Designing a minibinder for a SUEL-type lectin domain-containing protein

The target is a SUEL-type lectin domain-containing protein from Eumetazoa.

Target sequence: MGPAGPEPIMPNFTVICEGEKGWVQCKQYELIKITKSFWGRDDHVTCPKLPAGLTADRLCETSGDNTLQKVNGQCKNEQACEVVASNIFFDDNSCGNVYKYLKIWYECIPDEANAVDVLKDGGKRRRRRKKKRATKDKRSTKD

Starting binder sequence: LIREIERIIREIERFMRENARYLARLPEYSGRLARMFENLRDMFYEYKRKGASERIYRLFLKDFNRILNLLKFAVAEAKAQD

Modelled complex:
């Protein structure tokens, strides 16, 4: 019994509470495909411990198309992206003092353009690969 | 608008410093408010650097005022324990 055929891509899921940042991240040589996203509140238990003056007692549905568009602007076809869960980012001022959150469903799909390293100088095709700095000083980019 | 937003950012920073003792009585709430503020402040300076519409700046002003009011609620609640 050998290995099965290609493994199905399992959906990944993350929740980012209002005011926080979060990462959507795939492995090297994989790209993010956002399958669904949600900005608002669809239950009373996600993101507990909210500040006084905010509420989890009301539901709030914002535009799903807008949310998807904004998340894709950051994340589509990227290996990783950081998203700030805020009304500013989604250009949304609805639902008053409801404590919102961002749910993101995504898949990691192979980056076939980068999986084939026809490369560099010898191959007559030039592909400039941006090397990310490892977190020696911290997982951060340039200052 | 940008100057108004920068003034309220400084006001929030001052408020948190001056009321740190009271905010420490509600550490989960004040920690979350501080992170909300810090992330919003960082986003504001990024948008200011890149340029943003007046509408976006009005949203920043609204959200910074909201955070200040939430901090005031938290301090008032903590003071009521005295």
């Amino acid at each position: 019994m050998g290995p099965a055929g290609p493994e199905p891509i399992m959906p990944n899921f993350t929740v980012i509470c209002e005011g926080e940042k979060g990462w959507v991240q795939c492995k090297q040589y994989e790209l993010i495909k956002i399958t669904k996203s949600f900005w608002g509140r669809d239950d009373h238990v996600t993101c507990p411990k909210l500040p006084a003056g905010l509420t989890a007692d009301r539901l709030c549905e914002t535009s799903g198309d807008n949310t998807l568009q904004k998340v894709n602007g950051q994340c589509k076809n990227e290996q990783a992206c950081e998203v700030v869960a805020s009304n500013i980012f989604f250009d949304d001022n609805s639902c008053g003092n409801v404590y919102k959150y961002l749910k993101i469903w995504y898949e990691c799909i192979p980056d076939e353009a980068n999986a084939v390293d026809v490369l560099k100088d010898g191959g007559k095709r030039r592909r400039r690969r941006k090397k990310k700095r490892a977190t020696k000083d911290k997982r951060s980019t340039k200052d | 608008l940008i100057r108004e937003i920068e003034r309220i950012i400084r006001e929030i920073e001052r408020f948190m410093r001056e009321n740190a003792r009271y905010l420490a009585r509600l550490p989960e709430y004040s920690g979350r408010l501080a992170r909300m503020f810090e992330n919003l402040r960082d986003m504001f300076y990024e948008y200011k650097r890149k340029g943003a519409s007046e509408r976006i700046y009005r949203l920043f002003l609204k959200d910074f005022n909201r955070i200040l009011n939430l901090l005031k609620f938290a301090v008032a609640e903590a003071k009521a324990q005295d």

All structures and effects on binding described here are computed, so they are plausible estimates rather than measurements.

The first trial, Y29E, is predicted to be beneficial. In the binder's second helix, Tyr29 lies against the target loop residues Lys49, Leu50 and Pro51. Glutamate keeps only the Pro51 contact but adds a hydrogen bond to the target's Ala52 backbone, while binder Arg32 loses touch with Pro51. This loop may favor a backbone hydrogen bond over broad aromatic packing. The edit enters the baseline.

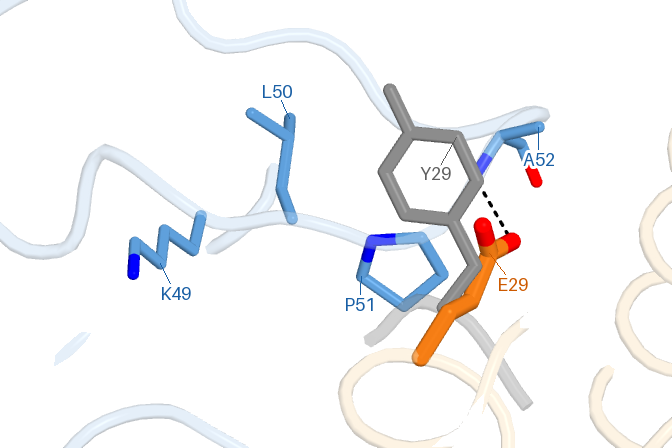
Y29E, with the old side chain in gray, the new one in orange, and target Lys49, Leu50, Pro51 and Ala52 in blue. The close-ups each come from a single predicted structure, whose polar contacts are dashed; the description keeps to bonds found in a majority of the models.

R35Y, also in the second helix, is predicted to be strongly deleterious. Binder Arg35 rests against target Glu20 and forms a salt bridge with it. With tyrosine, the binder cannot be placed reliably on the target, perhaps because a neutral ring cannot replace that charge pairing.

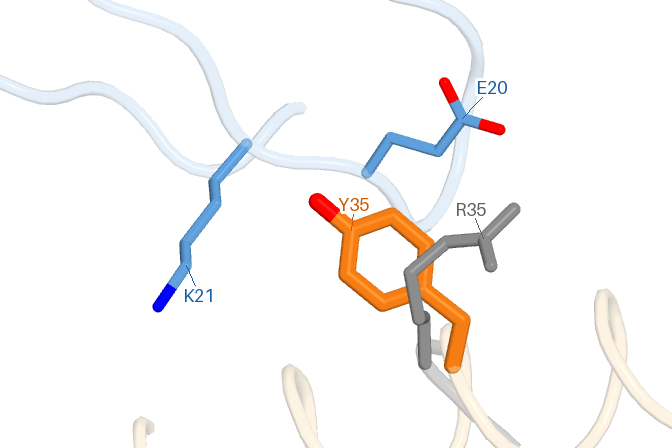
R35Y beside target Glu20 and Lys21.

In the third helix, R66I is predicted to be very harmful. Binder Arg66 makes a salt bridge with target Glu18, which short, nonpolar isoleucine cannot do. That loss may be why no convincing complex emerges.

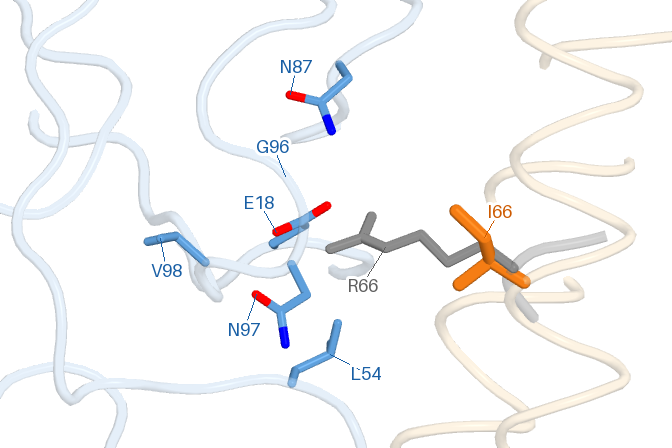
R66I with target residues including Glu18, Leu54 and Asn97.

The next trial, L59W, is predicted to be highly deleterious. Leu59, in the binder's third helix, nestles against target Ile88 and Asn93. Tryptophan is also hydrophobic but much larger, and may not fit this space. The variant's placement is uncertain.

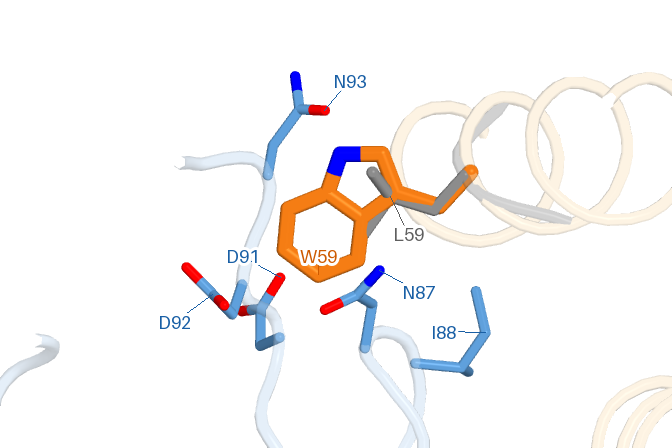
L59W laid onto the earlier design's pose, near target Ile88, Asp91 and Asn93.

Together, R55K, L59K, D63A and R66Y are predicted to be very harmful. In the baseline's third helix, Arg55 and Arg66 pair with target Asp91 and Glu18, Leu59 meets target Ile88 and Asn93, and Asp63 only grazes the target. The variant has no dependable binding arrangement. Removing a salt bridge and putting a charge beside Ile88 could both hurt, but their effects cannot be separated.

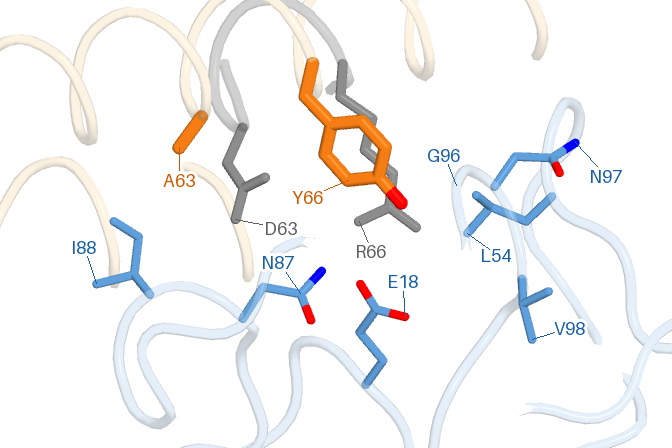
R66Y and D63A near target Glu18, Asn87 and Ile88.

M43E is predicted to be strongly beneficial. Met43, in the binder's second helix, touches target Val84 and Ile88. Glutamate stays against Val84 and trades the Ile88 contact for a hydrogen bond to target Ser86, whose hydroxyl probably suits a carboxylate better than it suits methionine. Elsewhere, binder Leu40 reaches Ile88, and binder Asp63 hydrogen bonds to target Asn87, though it also approaches the like-charged target Glu18. Binder Lys62 and Phe73 lose contacts with target Asn93 and Ala52, respectively. The baseline now carries Y29E and M43E.

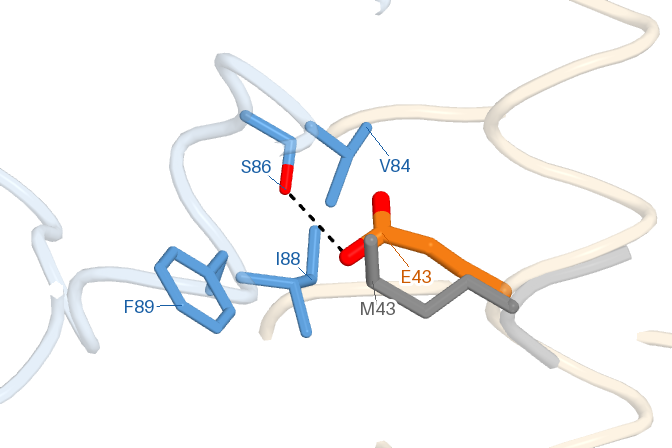
M43E among target Val84, Ser86, Ile88 and Phe89.

At the same position, E43F is predicted to be severely deleterious. Phenylalanine cannot make glutamate's hydrogen bond to target Ser86, and the binder no longer docks convincingly. With both methionine and phenylalanine faring worse, this spot appears to prefer a polar partner despite its hydrophobic neighbors.

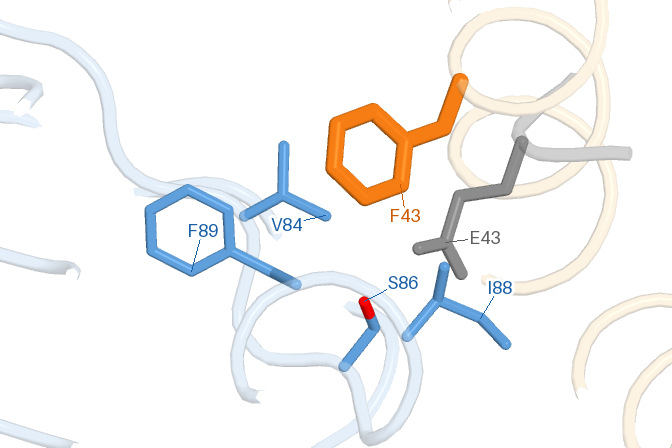
E43F facing target Val84, Ser86, Ile88 and Phe89.

The R66A trial is predicted to be very harmful. In this baseline, binder Arg66 pairs with target Glu18, lies along Leu54 and hydrogen bonds to the Gly96 backbone. Alanine leaves the complex poorly defined. Since such a small residue is unlikely to crowd anything, the problem here, as with isoleucine, is probably the loss of arginine's charge and reach.

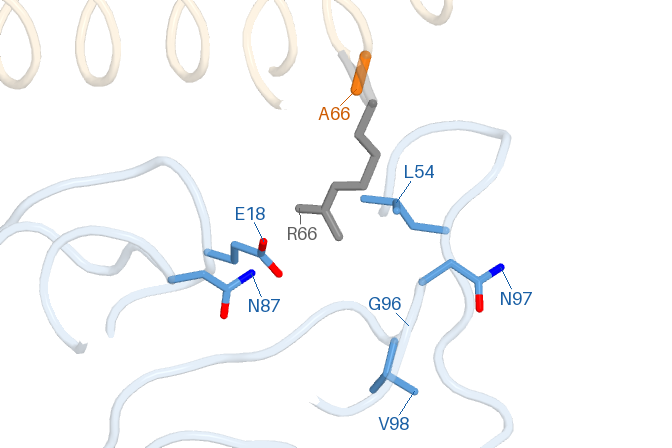
R66A with target residues including Glu18, Leu54 and Gly96.

L70I is predicted to be deleterious. Leu70, in the binder's third helix, sits against target Gly53 and Leu54, whereas isoleucine touches Pro51 and Leu54. Binder Phe73 regains target Ala52, but binder Glu29 loses Pro51. Isoleucine branches closer to the backbone than leucine does, so the result suggests that shape matters against this loop.

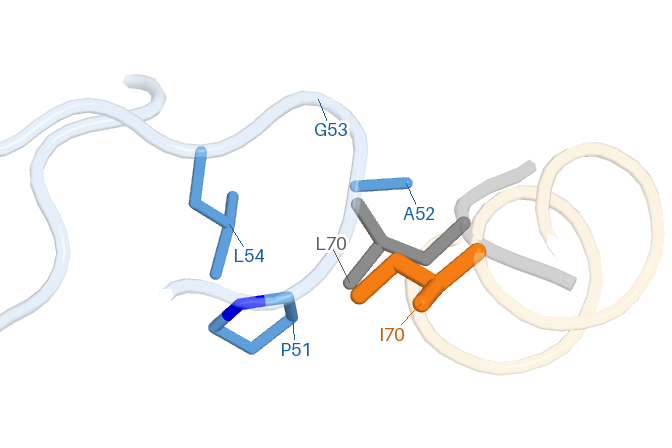
L70I against target Pro51, Ala52, Gly53 and Leu54.

Combining E29Y, R32Y, R66N and K72R is predicted to be highly harmful. Binder Glu29 and Arg32 normally hydrogen bond to the target backbone at Ala52 and Lys49, and Arg66 pairs with target Glu18, while binder Lys72 has no consistent partner. No trustworthy complex results. Losing Arg66 is a plausible cause given the single edits there, but this trial does not isolate it.

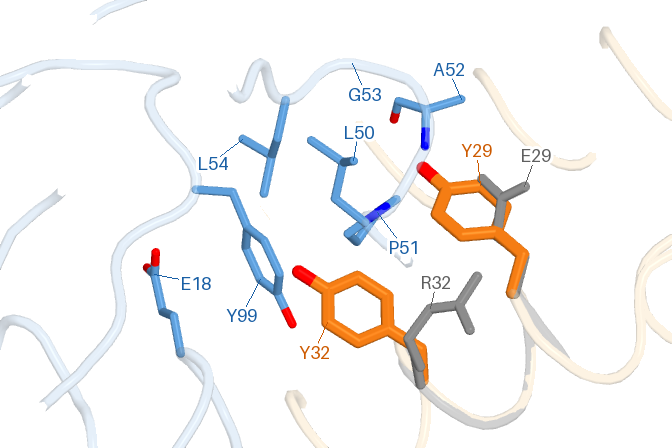
R32Y and E29Y laid onto the earlier design's pose, near target Leu50, Pro51, Ala52 and Tyr99.

E29L, R35Y, N39W and I56K are jointly predicted to be strongly deleterious. They remove the binder side chains that hydrogen bond to the target backbone at Ala52 and Gly19, along with the salt bridge to Glu20. They also put a charge where binder Ile56 brushes target Ile88 and Asp91. The variant's position is unresolved. R35Y was very harmful alone in an earlier baseline, but the share of the other edits is unknown.

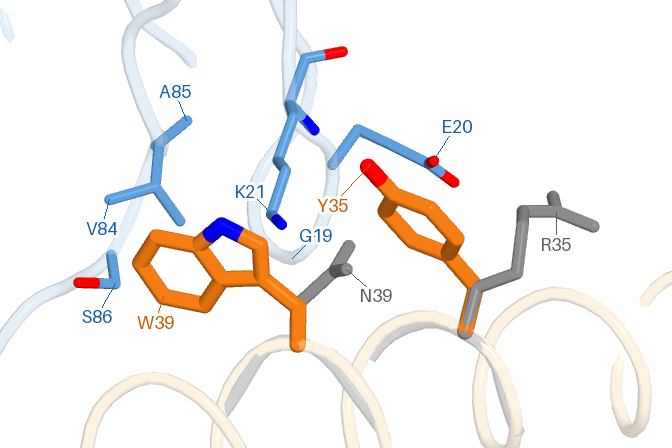
N39W and R35Y overlaid on the earlier design's pose, beside target Gly19, Glu20 and Lys21.

F60Y is predicted to be very harmful. Phe60, in the binder's third helix, presses on target Ile88, and adding just a hydroxyl leaves no reliable docking. That polar group may be crowded, or buried without a hydrogen bond partner.

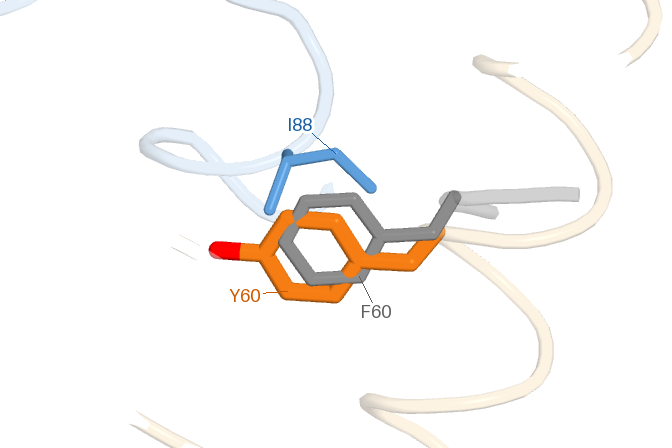
F60Y next to target Ile88.

Farther along that helix, F73D is predicted to be neutral. Binder Phe73 leans on target Gly53, while aspartate only skims Ala52 and Gly53, and binder Arg32 picks up target Pro51. The ring seems to contribute little. The baseline keeps phenylalanine.

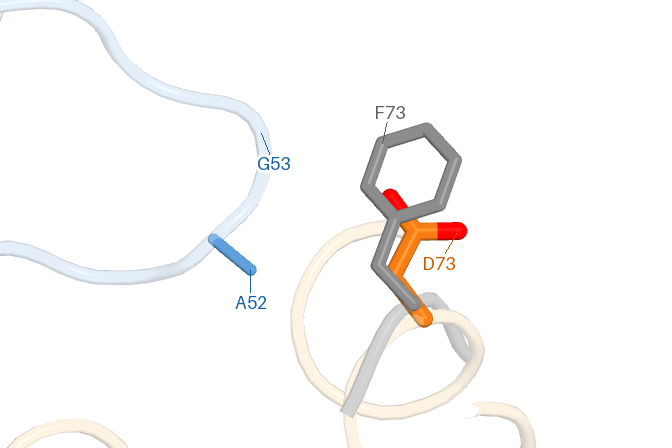
F73D near target Ala52 and Gly53.

As a group, R35W, L40F, R55Y and F60E are predicted to be severely deleterious. Binder Arg35 and Arg55 supply salt bridges to target Glu20 and Asp91, and binder Leu40 and Phe60 both contact target Ileu88. The variant finds no clear seat on the target. Lost charge pairs, extra bulk and an acid beside a hydrophobic residue could each contribute.

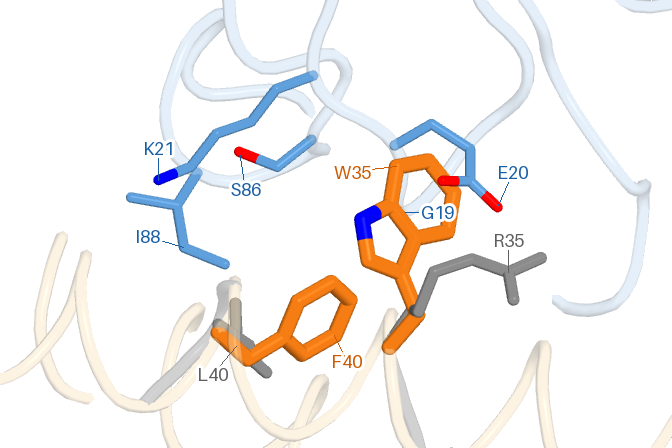
R35W and L40F laid onto the earlier design's pose, near target Glu20, Ser86 and Ile88.

F73Q is predicted to be harmless, with no real gain. Glutamine replaces the ring's contact on target Gly53 with a glancing approach to Ala52 and Gly53. Like aspartate, it suggests a tolerant position, and the baseline is unchanged.

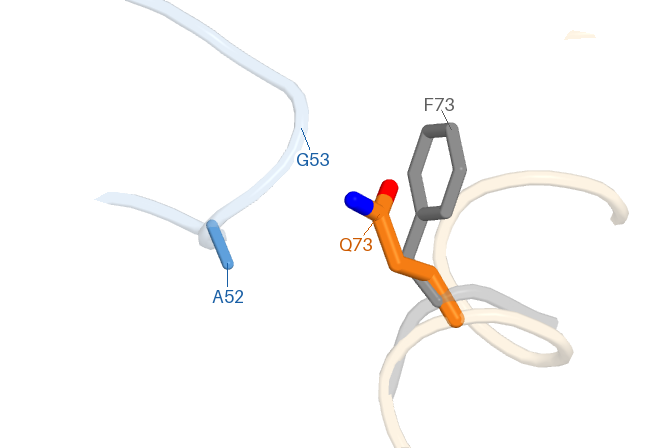
F73Q beside target Ala52 and Gly53.

The L70Y edit is predicted to be strongly harmful. Tyrosine keeps leucine's contact with target Leu54 but loses Gly53, and binder Arg66 also parts from Leu54. Taken with the isoleucine result, this points to a snug site that suits leucine's particular shape.

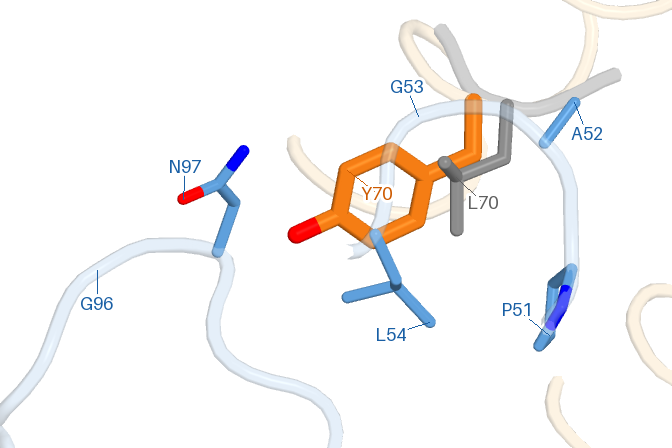
L70Y with target residues including Gly53, Leu54 and Asn97.

Made together, I8V, M36L, D63E and F73D are predicted to be helpful. Binder position 8, in the first helix, has no lasting target contact before or after. In the second helix, Leu36 touches target Glu18 where methionine touched Gly19. Binder Glu63 keeps the hydrogen bond to target Asn87 and shifts its packing from Ile88 to Asn87, still close to the like-charged Glu18. Binder Asp73 gives up the contact with target Gly53.

Nearby, binder Glu29 moves from target Pro51 to Ala52, which it now hydrogen bonds through its own backbone. Binder Arg32 gains a hydrogen bond to the target's Leu50 backbone, and binder Arg35 loses its salt bridge to Glu20. A better fit along the loop may explain the gain, but no single edit can be credited, and F73D alone was neutral. All four edits join the baseline.

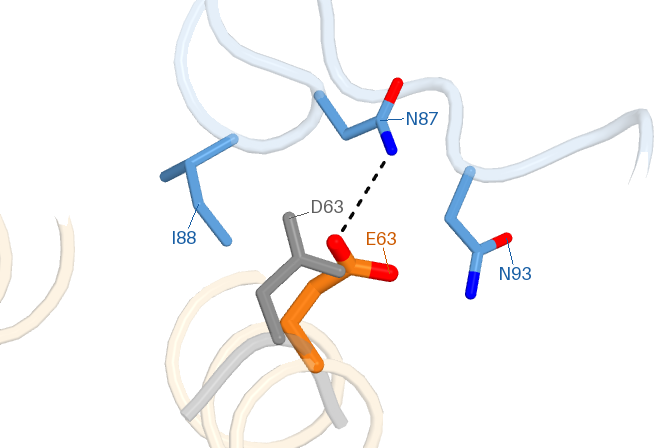
D63E near target Asn87, Ile88 and Asn93.

E29Y, which restores the starting residue, is predicted to be deleterious. Binder Glu29's contacts with target Ala52 give way to tyrosine packing against Leu50, Leu54 and Tyr99, and the binder shifts. Its Arg32 leaves target Lys49 and Leu50 for Cys17 and a salt bridge with Glu20, while its Glu28 meets target Pro48. As in the first trial, aromatic packing seems a poor exchange for hydrogen bonding to the loop backbone. Glutamate stays.

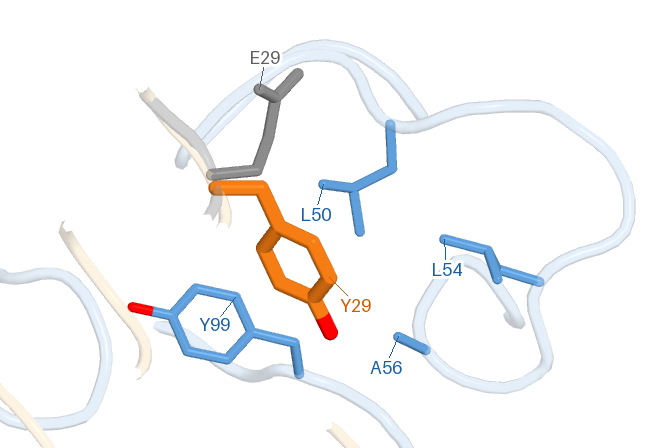
E29Y with the old binder laid onto the new pose, near target Leu50, Leu54, Ala56 and Tyr99.

The best design carries I8V, Y29E, M36L, M43E, D63E and F73D. It is predicted to be far better than the start, with a confidently modelled interface.

Final binder sequence: LIREIERVIREIERFMRENARYLARLPEESGRLARLFENLRDEFYEYKRKGASERIYRLFLKEFNRILNLLKDAVAEAKAQD

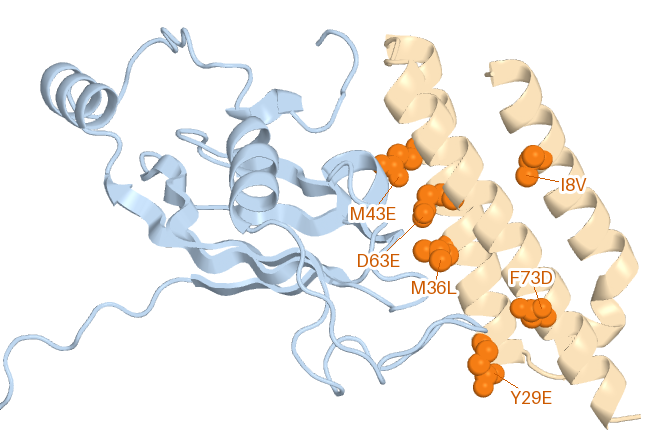
The final complex, with the target in pale blue, the binder in pale orange, and side chains that differ from the start as orange spheres.

The predictions favor a binder whose second helix offers well-placed hydrogen bonds: Glu43 to target Ser86, and Glu29, Arg32 and Asn39 to the target backbone at Ala52, Leu50 and Gly19. On the third helix, they favor long, positive Arg66 opposite target Glu18, and closely fitted hydrophobic residues, with Leu59 and Phe60 on target Ile88 and Leu70 on Gly53 and Leu54. Binder Arg55 and Glu63 add polar links to target Asp91 and Asn87, though neither position was edited alone. Binder position 73 accepts polar replacements.

The predictions disfavor aromatic residues at binder positions 29, 35 and 43, although Arg35's salt bridge is absent from the best design. They also argue against removing Arg66, enlarging Leu59, adding a hydroxyl to Phe60 or reshaping Leu70.